Mutating a minibinder against a GST C-terminal domain-containing protein

A tryptophan, set on a helix between a histidine and a valine on neighbouring turns, was the most distinctive residue of this site. The target was a GST C-terminal domain-containing protein from Paracoccaceae, possibly one domain of it, and the binder had 64 residues in three helices.

Target: MDARINFVLTELEAPLWMAARHSFVLPEDRRHPEIKPWLKDDFRDAGQRFTRLLDGAQFLAGDTFTIADIVAGHTIGWSIVAKFDPSDELKAYLRNLSDRPAWQRARAD

Starting binder: SEEDVKAALRIMRRMMETAGGPKAKKKIEERAKRAVKALNEHDNPDEALEEVLKVFNEFHKEFA

The predicted pose of the binder on its target:
């Protein structure tokens, strides 16, 4: 379990944070938006590894929904908003999470 | 699990450090405090997960 959530925090999320830094966090004269295509490549590669870690399971812990899925689902949702074009496998995983009532209630708030 | 809670806390702290303005930081901080409280109480796991999601949703408003 620990390796899977650590992977999300380090490999899958990191390209999104770096893109945010160069889009609006850093002062404008320190931004390098030209690196964003490379960050999208990194995210795509990490997404493939995430799919292999999931190994066909419904949730990161297997058949039990846990906070690890919330972290991963948030990261994938972020990638959609940031236009990183996540794979169909990532989107299917997110769709399964977002169909849950607790997720829908949190979104409506 | 404890490791999953630590991971969520780490992400929420980074969100507070990265949010662009003091008003946005304050909103994220208020929601994070509720999420941490819910995570520590263990009484309703669905409520704790819902509170963490609300923190993430607040942070996503910074990208809109």
């Amino acid at each position: 379990m620990d390796a899977r959530i650590n992977f999300v925090l380090t490999e899958l999320e990191a390209p999104l944070w770096m893109a945010a830094r160069h889009s609006f966090v850093l002062p404008e004269d320190r931004r390098h938006p030209e690196i964003k295509p490379w960050l999208k490549d990194d995210f795509r590669d990490a997404g493939q590894r995430f799919t292999r870690l999931l190994d066909g399971a419904q949730f990161l812990a297997g058949d039990t929904f846990t906070i690890a899925d919330i972290v991963a689902g948030h990261t994938i949702g972020w990638s959609i908003v940031a236009k990183f074009d996540p794979s169909d496998e990532l989107k299917a995983y997110l769709r399964n999470l977002s169909d849950r009532p607790a997720w829908q209630r949190a979104r409506a708030d | 699990s404890e490791e999953d809670v630590k991971a969520a806390l780490r992400i929420m702290r980074r969100m507070m450090e990265t949010a662009g303005g003091p008003k946005a930081k304050k909103k994220i901080e208020e929601r994070a405090k509720r999420a941490v409280k819910a995570l520590n109480e263990h009484d309703n796991p669905d409520e704790a997960l819902e509170e963490v999601l609300k923190v993430f949703n607040e942070f996503h408003k910074e990208f809109a």

Every structure and change in binding described here was predicted by computation, and none was observed experimentally. Each variant was compared with the best design so far, called the template, and all mutations were in the binder. The first template was the starting binder, which could not be placed reliably on the target.

Variant 1. Arginine 14 to lysine on helix 1 came with glutamate 50 to histidine and phenylalanine 56 to tyrosine on helix 3. None of the old residues had known contacts. Predicted affinity was lower. The variant had no reliable placement either, leaving the loss unexplained.

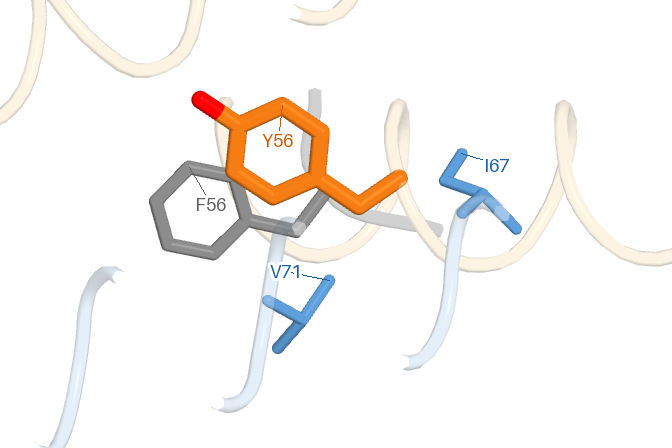
Phenylalanine 56 to tyrosine near target Ile67 and Val71, with the old binder laid onto the new pose (old side chain gray, new one orange, target residues blue). Only one of the repeated predictions is pictured each time, with dashes for its possible hydrogen bonds; the text follows the consensus of the predictions, so the two can differ.

Variant 2. The mutations were leucine 39 to proline on helix 2 and phenylalanine 63 to histidine on helix 3, both without established target partners. The pair was predicted to be harmful. No clear pose emerged, though proline, which lacks a backbone hydrogen-bond donor, may have strained its helix.

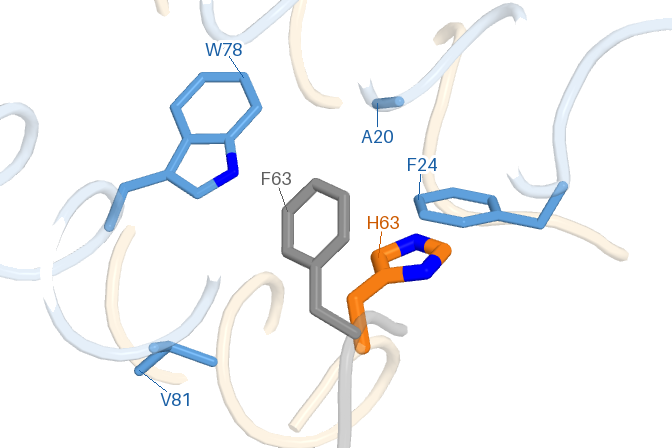
Phenylalanine 63 to histidine, with target Ala20, Phe24, Trp78 and Val81.

Variant 3. Isoleucine 11 to tryptophan enlarged a helix 1 side chain, and leucine 49 to glutamine made one on helix 3 polar. Their original contacts were unknown. Predicted affinity fell, and the pose stayed too uncertain to show why.

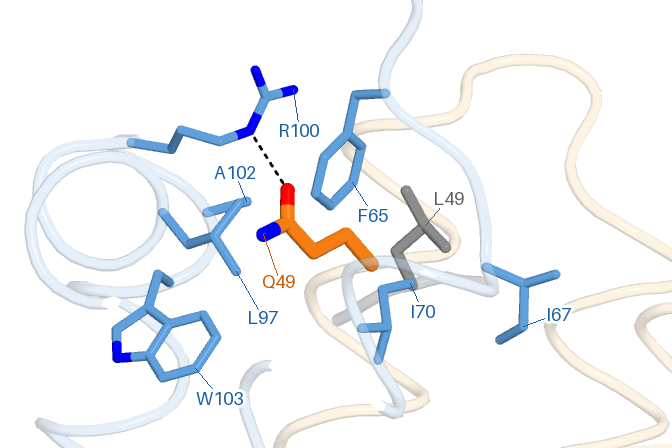
Leucine 49 to glutamine, with target Phe65, Ile67, Ile70 and Trp103.

Variant 4. Alanine 7 to glutamine on helix 1 and phenylalanine 59 to glutamate on helix 3 replaced nonpolar residues of unknown role. They were predicted to be harmful. Placement remained unresolved, so the loss of hydrophobic surface was only a possible cause.

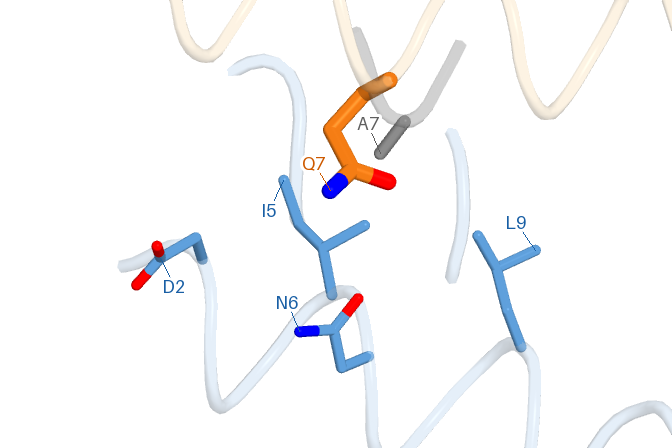
Alanine 7 to glutamine, with target Asp2, Ile5, Asn6 and Leu9.

Variant 5. Alanine 8 to isoleucine and arginine 14 to leucine made helix 1 greasier at positions with no assigned contacts. The result was lower predicted affinity, with no dependable interface to account for it.

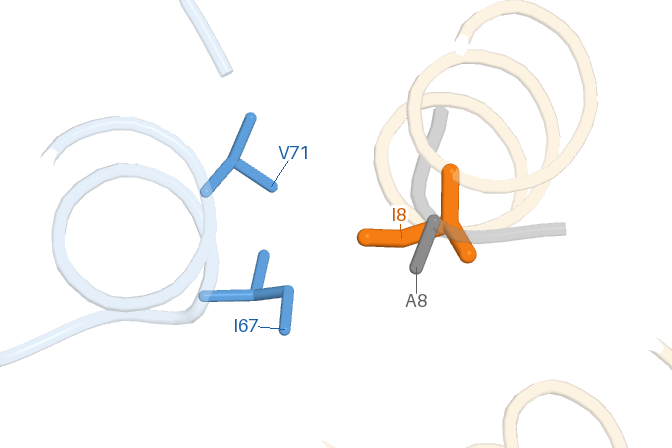
Alanine 8 to isoleucine, with target Ile67 and Val71.

Variant 6. Each helix took a mutation: arginine 14 to tyrosine, arginine 31 to glutamate and histidine 60 to arginine. What the old residues touched was uncertain. The set was predicted to be harmful, and the unsettled pose offered no reason.

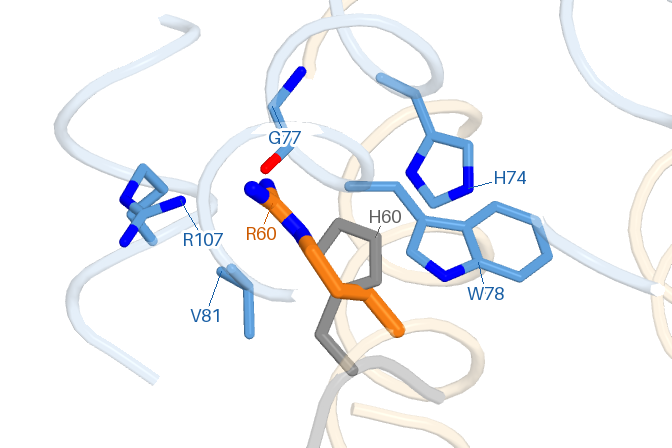
Histidine 60 to arginine, with target His74, Trp78, Val81 and Arg107.

Variant 7. Phenylalanine 59 to tryptophan and histidine 60 to tyrosine altered neighbours on helix 3, neither with known partners. Predicted affinity was higher, and this variant became the template. The binder now had a defined pose, with Trp59 against target His74, Trp78 and Val81, and Tyr60 against Val81. The larger rings probably anchored the helix on this aromatic, nonpolar patch, though their separate shares were unknown.

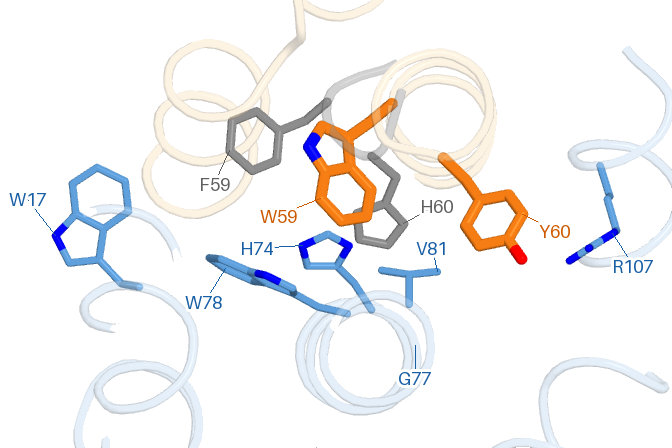
Histidine 60 to tyrosine and phenylalanine 59 to tryptophan, with target His74, Trp78 and Val81.

Variant 8. Arginine 14 to tyrosine was paired with leucine 53 to tyrosine on helix 3. The arginine had formed a salt bridge with target Glu13 and lain against Trp17, while the leucine had touched target Ile70, Trp103 and Ala106. Predicted affinity was much lower, and the defined pose was lost. Tyrosine could not supply the charge at 14 and may have been too bulky at 53.

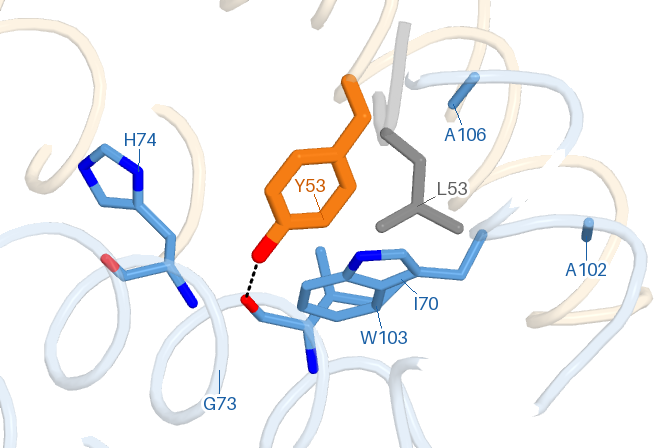
Leucine 53 to tyrosine, with target Ile70, Trp103 and Ala106.

Variant 9. This variant combined alanine 8 to methionine, leucine 53 to arginine and lysine 61 to asparagine. The alanine had touched target Ile67, the leucine had sat by Trp103, and the lysine, on helix 3, had hydrogen-bonded to the backbone of target Asp109. The combination was predicted to be harmful. Placement became unreliable, perhaps because a charge had entered the leucine's hydrophobic surroundings.

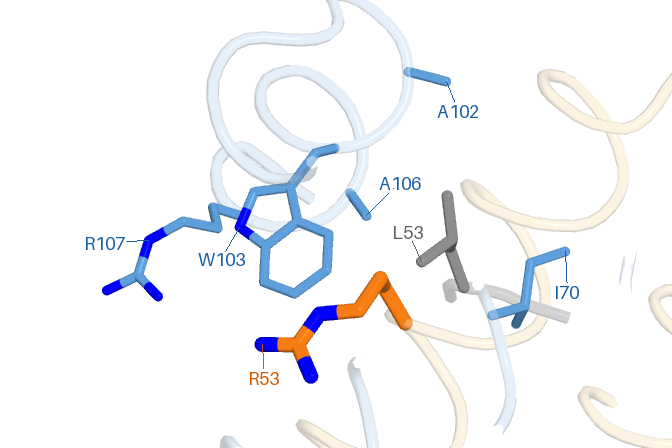
Leucine 53 to arginine, with target Ile70, Trp103 and Ala106.

Variant 10. Glutamate 3 to aspartate and arginine 14 to glutamate both lay on helix 1. The old glutamate had been near the like charge of target Asp2, and the arginine had paired with target Glu13. Predicted affinity dropped sharply, and no firm pose remained. Reversing the charge at 14 probably turned attraction into repulsion.

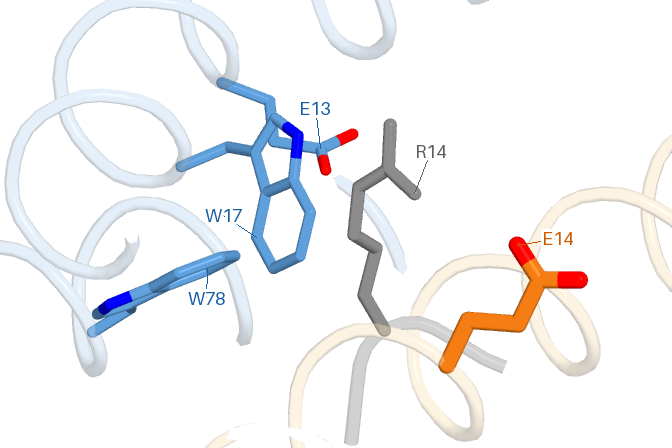
Arginine 14 to glutamate near target Glu13, Trp17 and Trp78, with the variant laid onto the template's pose.

Variant 11. Helix 3 received leucine 49 to arginine, leucine 53 to glutamate and lysine 54 to alanine. Binder Leu49 had touched target Phe65, Thr66, Ile67 and Ile70, with Leu53 continuing along to Trp103 and Ala106. The lysine had met Ala106 and formed a salt bridge with target Asp109. These mutations were predicted to be very harmful. The binder could no longer be placed, plausibly because charges now faced a nonpolar surface and the salt bridge was gone.

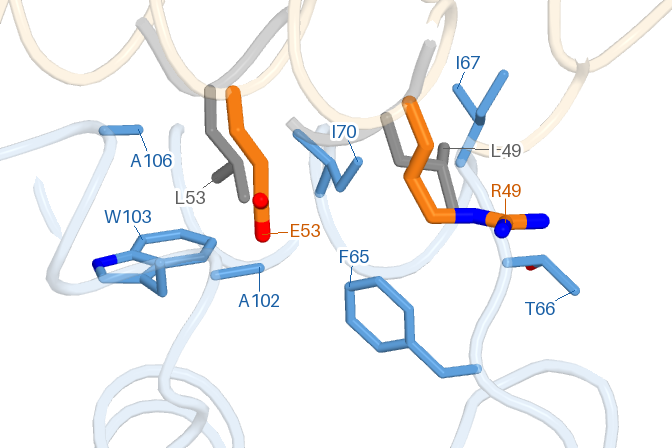
Leucine 49 to arginine and leucine 53 to glutamate, with target Phe65, Ile70, Trp103 and Ala106.

Variant 12. Isoleucine 11 to tyrosine accompanied arginine 31 to asparagine. The isoleucine had rested on target Leu9, Val71 and His74, and the arginine had paired with target Asp109. Predicted affinity was lower, and the pose became uncertain. Crowding at 11, where tryptophan had also appeared in a losing variant, or the missing charge at 31 could have been responsible.

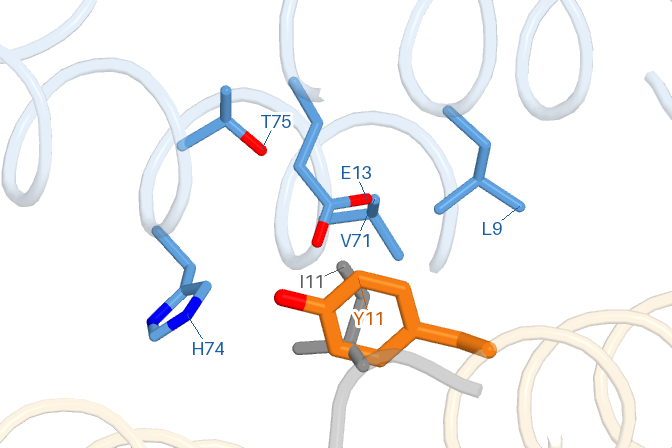
Isoleucine 11 to tyrosine, with target Leu9, Val71 and His74.

Variant 13. Asparagine 57 to phenylalanine and glutamate 62 to asparagine were made on helix 3. The old asparagine had hydrogen-bonded to the backbone of target Ala106 and touched Arg107, while the glutamate had no lasting contact. Predicted affinity was much higher, and the pair was carried forward. Binder Phe57 lay against target Trp103, Ala106 and Arg107, and Asn62 reached target Phe24. Burying a ring probably outweighed the lost hydrogen bond, but contacts also shifted elsewhere. Binder Asp4, Thr18 and Pro45 gained target Ala68, Val25 and Phe65, respectively, while binder Arg10 left Leu9 and Met15 left His74.

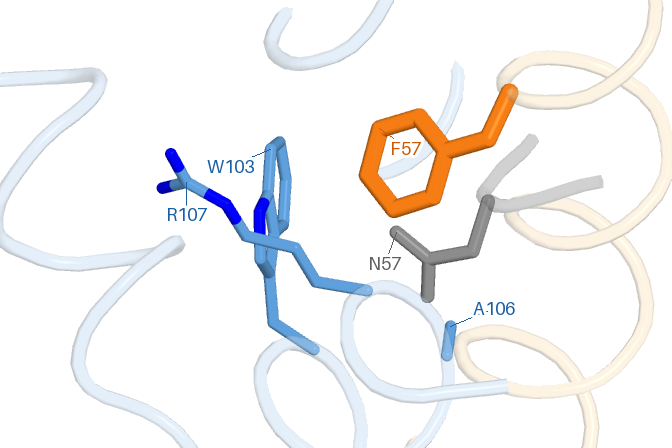
Asparagine 57 to phenylalanine, with target Trp103, Ala106 and Arg107.

Variant 14. Alanine 24 to arginine on helix 2 joined leucine 49 to tyrosine and phenylalanine 63 to tyrosine. The alanine had no steady partner. The leucine had touched target Phe65, Ile70, Arg100, Ala102 and Trp103, and the phenylalanine had met target Phe24, Trp78, Val81 and Ala82. The set was predicted to be helpful and entered the template. Binder Tyr63 kept that packing and added a hydrogen bond to Trp78, a plausible source of the gain. Binder Tyr49 retained its partners except Trp103, Arg24 made no steady contact, and Ile11 slipped from target Leu9.

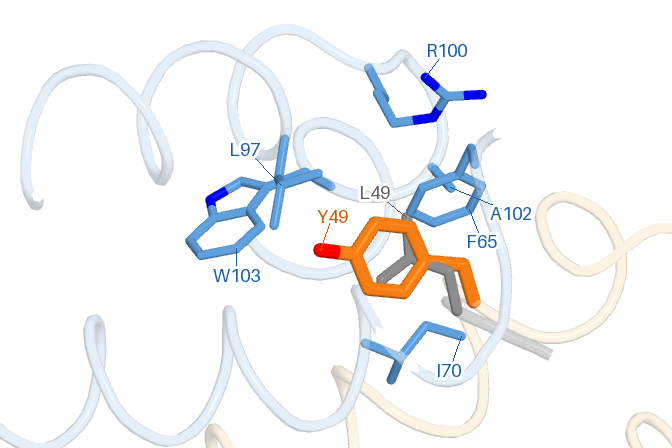
Leucine 49 to tyrosine, with target Phe65, Ile70, Arg100 and Ala102.

Variant 15. The mutations were threonine 18 to serine on helix 1 and alanine 48 to isoleucine on helix 3. The threonine had touched target Val25, and the alanine had no regular contact. Predicted affinity rose, and both were kept. Binder Ser18 met target Trp17 as well as Val25, and Ile48 reached target Ile67. Binder Ala7 also gained target Ile5, and Ile11 regained Leu9. The smaller serine may have let helix 1 settle while the isoleucine added hydrophobic contact.

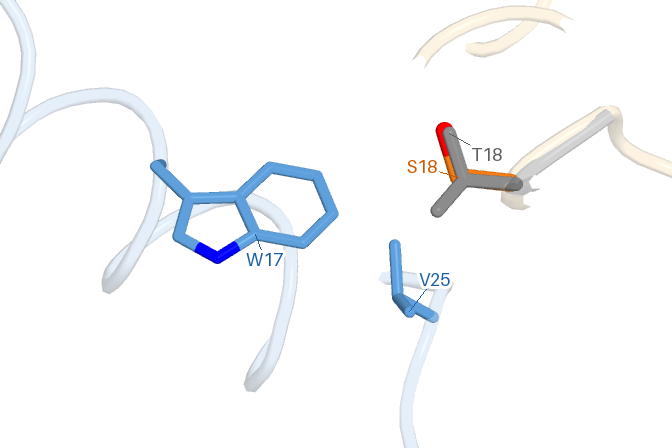
Threonine 18 to serine, with target Trp17 and Val25.

Variant 16. Alanine 7 to asparagine came with glutamate 50 to tyrosine and phenylalanine 56 to tyrosine. The alanine had touched target Ile5, Leu9 and Val71, and the phenylalanine Ile70 and His74. The glutamate had lain by target Ala102 and Ala106 and formed a salt bridge with Arg105. The set was predicted to be harmless but offered no gain, so the template stood. Binder Asn7 kept only Leu9, Tyr56 kept the same partners, and Tyr50 traded the salt bridge for a hydrogen bond to target Asp109. That residue also gained a backbone hydrogen bond from binder Lys54 but lost its pairing with Arg31. Gains and losses may have cancelled.

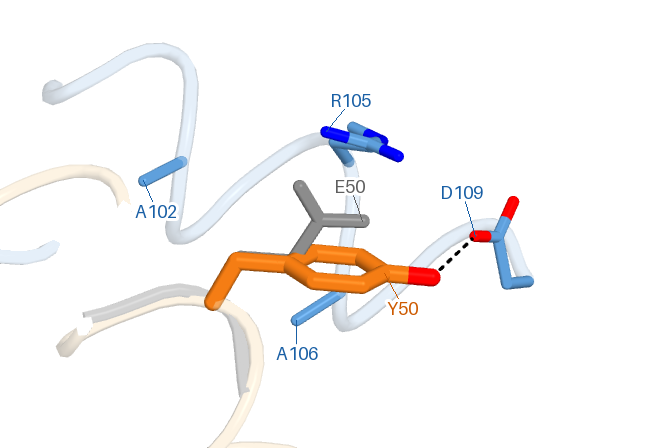
Glutamate 50 to tyrosine, with target Ala102, Arg105, Ala106 and Asp109.

Variant 17. Arginine 31 to lysine was combined with tyrosine 60 to phenylalanine and tyrosine 63 to asparagine. The arginine had paired with target Asp109. Binder Tyr60 had by now hydrogen-bonded to the side chain and backbone of target His74 and touched Trp78 and Val81, while Tyr63 had packed beside Trp78 and hydrogen-bonded to it. Predicted affinity was far lower. Binder Lys31 preserved the salt bridge, but Phe60 held only Val81, Asn63 lost steady contact, and helix 1 drew away from target Ile5 and Leu9. Losing the tyrosines' hydrogen bonds and packing was the likeliest cause.

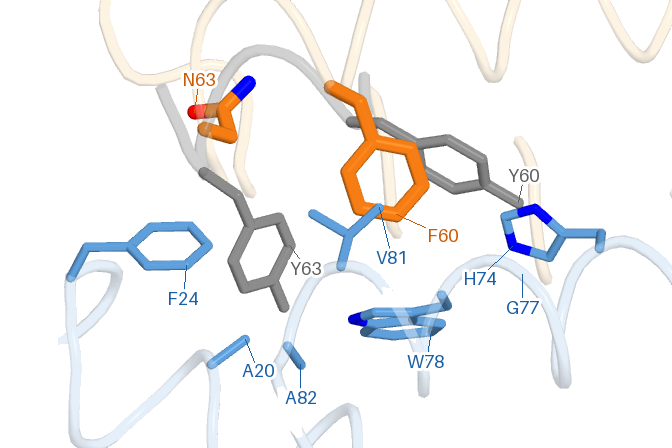
Tyrosine 60 to phenylalanine and tyrosine 63 to asparagine, with target Phe24, His74, Trp78 and Val81.

Variant 18. Glutamate 3 to arginine and arginine 10 to lysine changed helix 1. The glutamate had touched the like-charged target Asp2, and the arginine had formed a salt bridge with target Glu13. Predicted affinity was about the same, and the template was retained. Binder Arg3 paired with Asp2, but Lys10 had no steady partner and Ala7 left target Ile5. One salt bridge apparently offset the other.

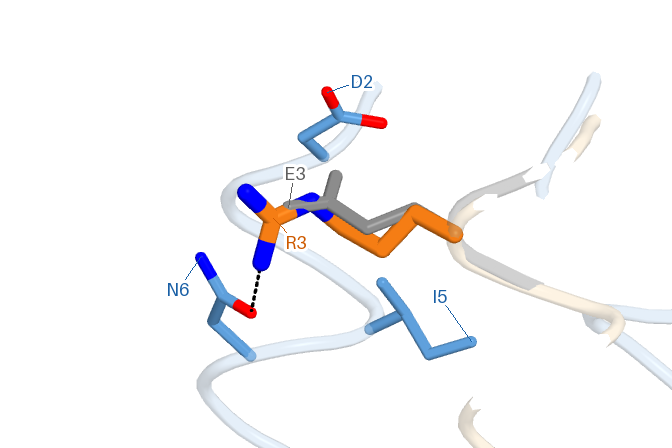
Glutamate 3 to arginine, with target Asp2, Ile5 and Asn6.

Variant 15 was the best design overall, carrying the mutations of variants 7, 13, 14 and 15. Its predicted affinity was far higher than that of the starting binder, and its interface was modelled with confidence.

Final binder: SEEDVKAALRIMRRMMESAGGPKRKKKIEERAKRAVKALNEHDNPDEIYEEVLKVFFEWYKNYA

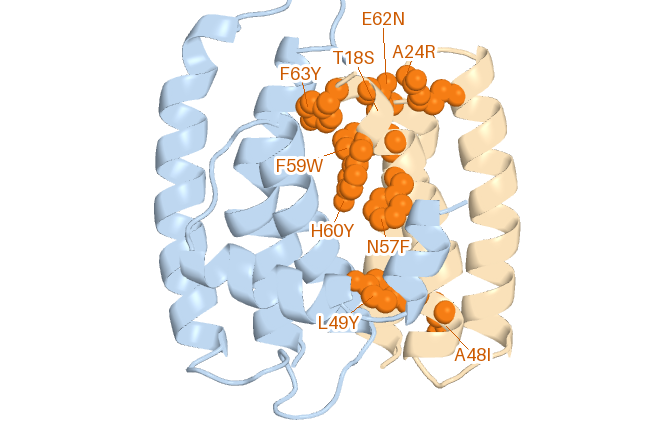
The final complex, with the target pale blue, the binder pale orange and side chains that differ from the start as orange spheres.

The predictions favored a largely aromatic, hydrophobic face on binder helix 3. The target patch of Phe24, His74, Trp78 and Val81 suited tryptophan at binder position 59 and tyrosines at 60 and 63, which offered both packing and hydrogen bonds. Target Trp103, Ala106 and Arg107 suited phenylalanine at 57, with leucine alongside at 53. The stretch from target Phe65 to Ile70 suited isoleucine at 48 and leucine or tyrosine at 49.

On helix 1, the predictions favored isoleucine at 11, a small residue at 18, and arginine at 14 facing target Glu13 and Trp17. At the edge, binder Arg31, Asp46 and Glu50 complemented target Asp109, Arg100 and Arg105, respectively, although some peripheral salt bridges appeared exchangeable.

The changes to avoid were charges at binder positions 49 and 53, large rings at 11 and 53, replacement of Arg14, and removal of the tyrosines at 60 and 63. Because mutations always came in groups, each of these preferences remained an inference from the predictions.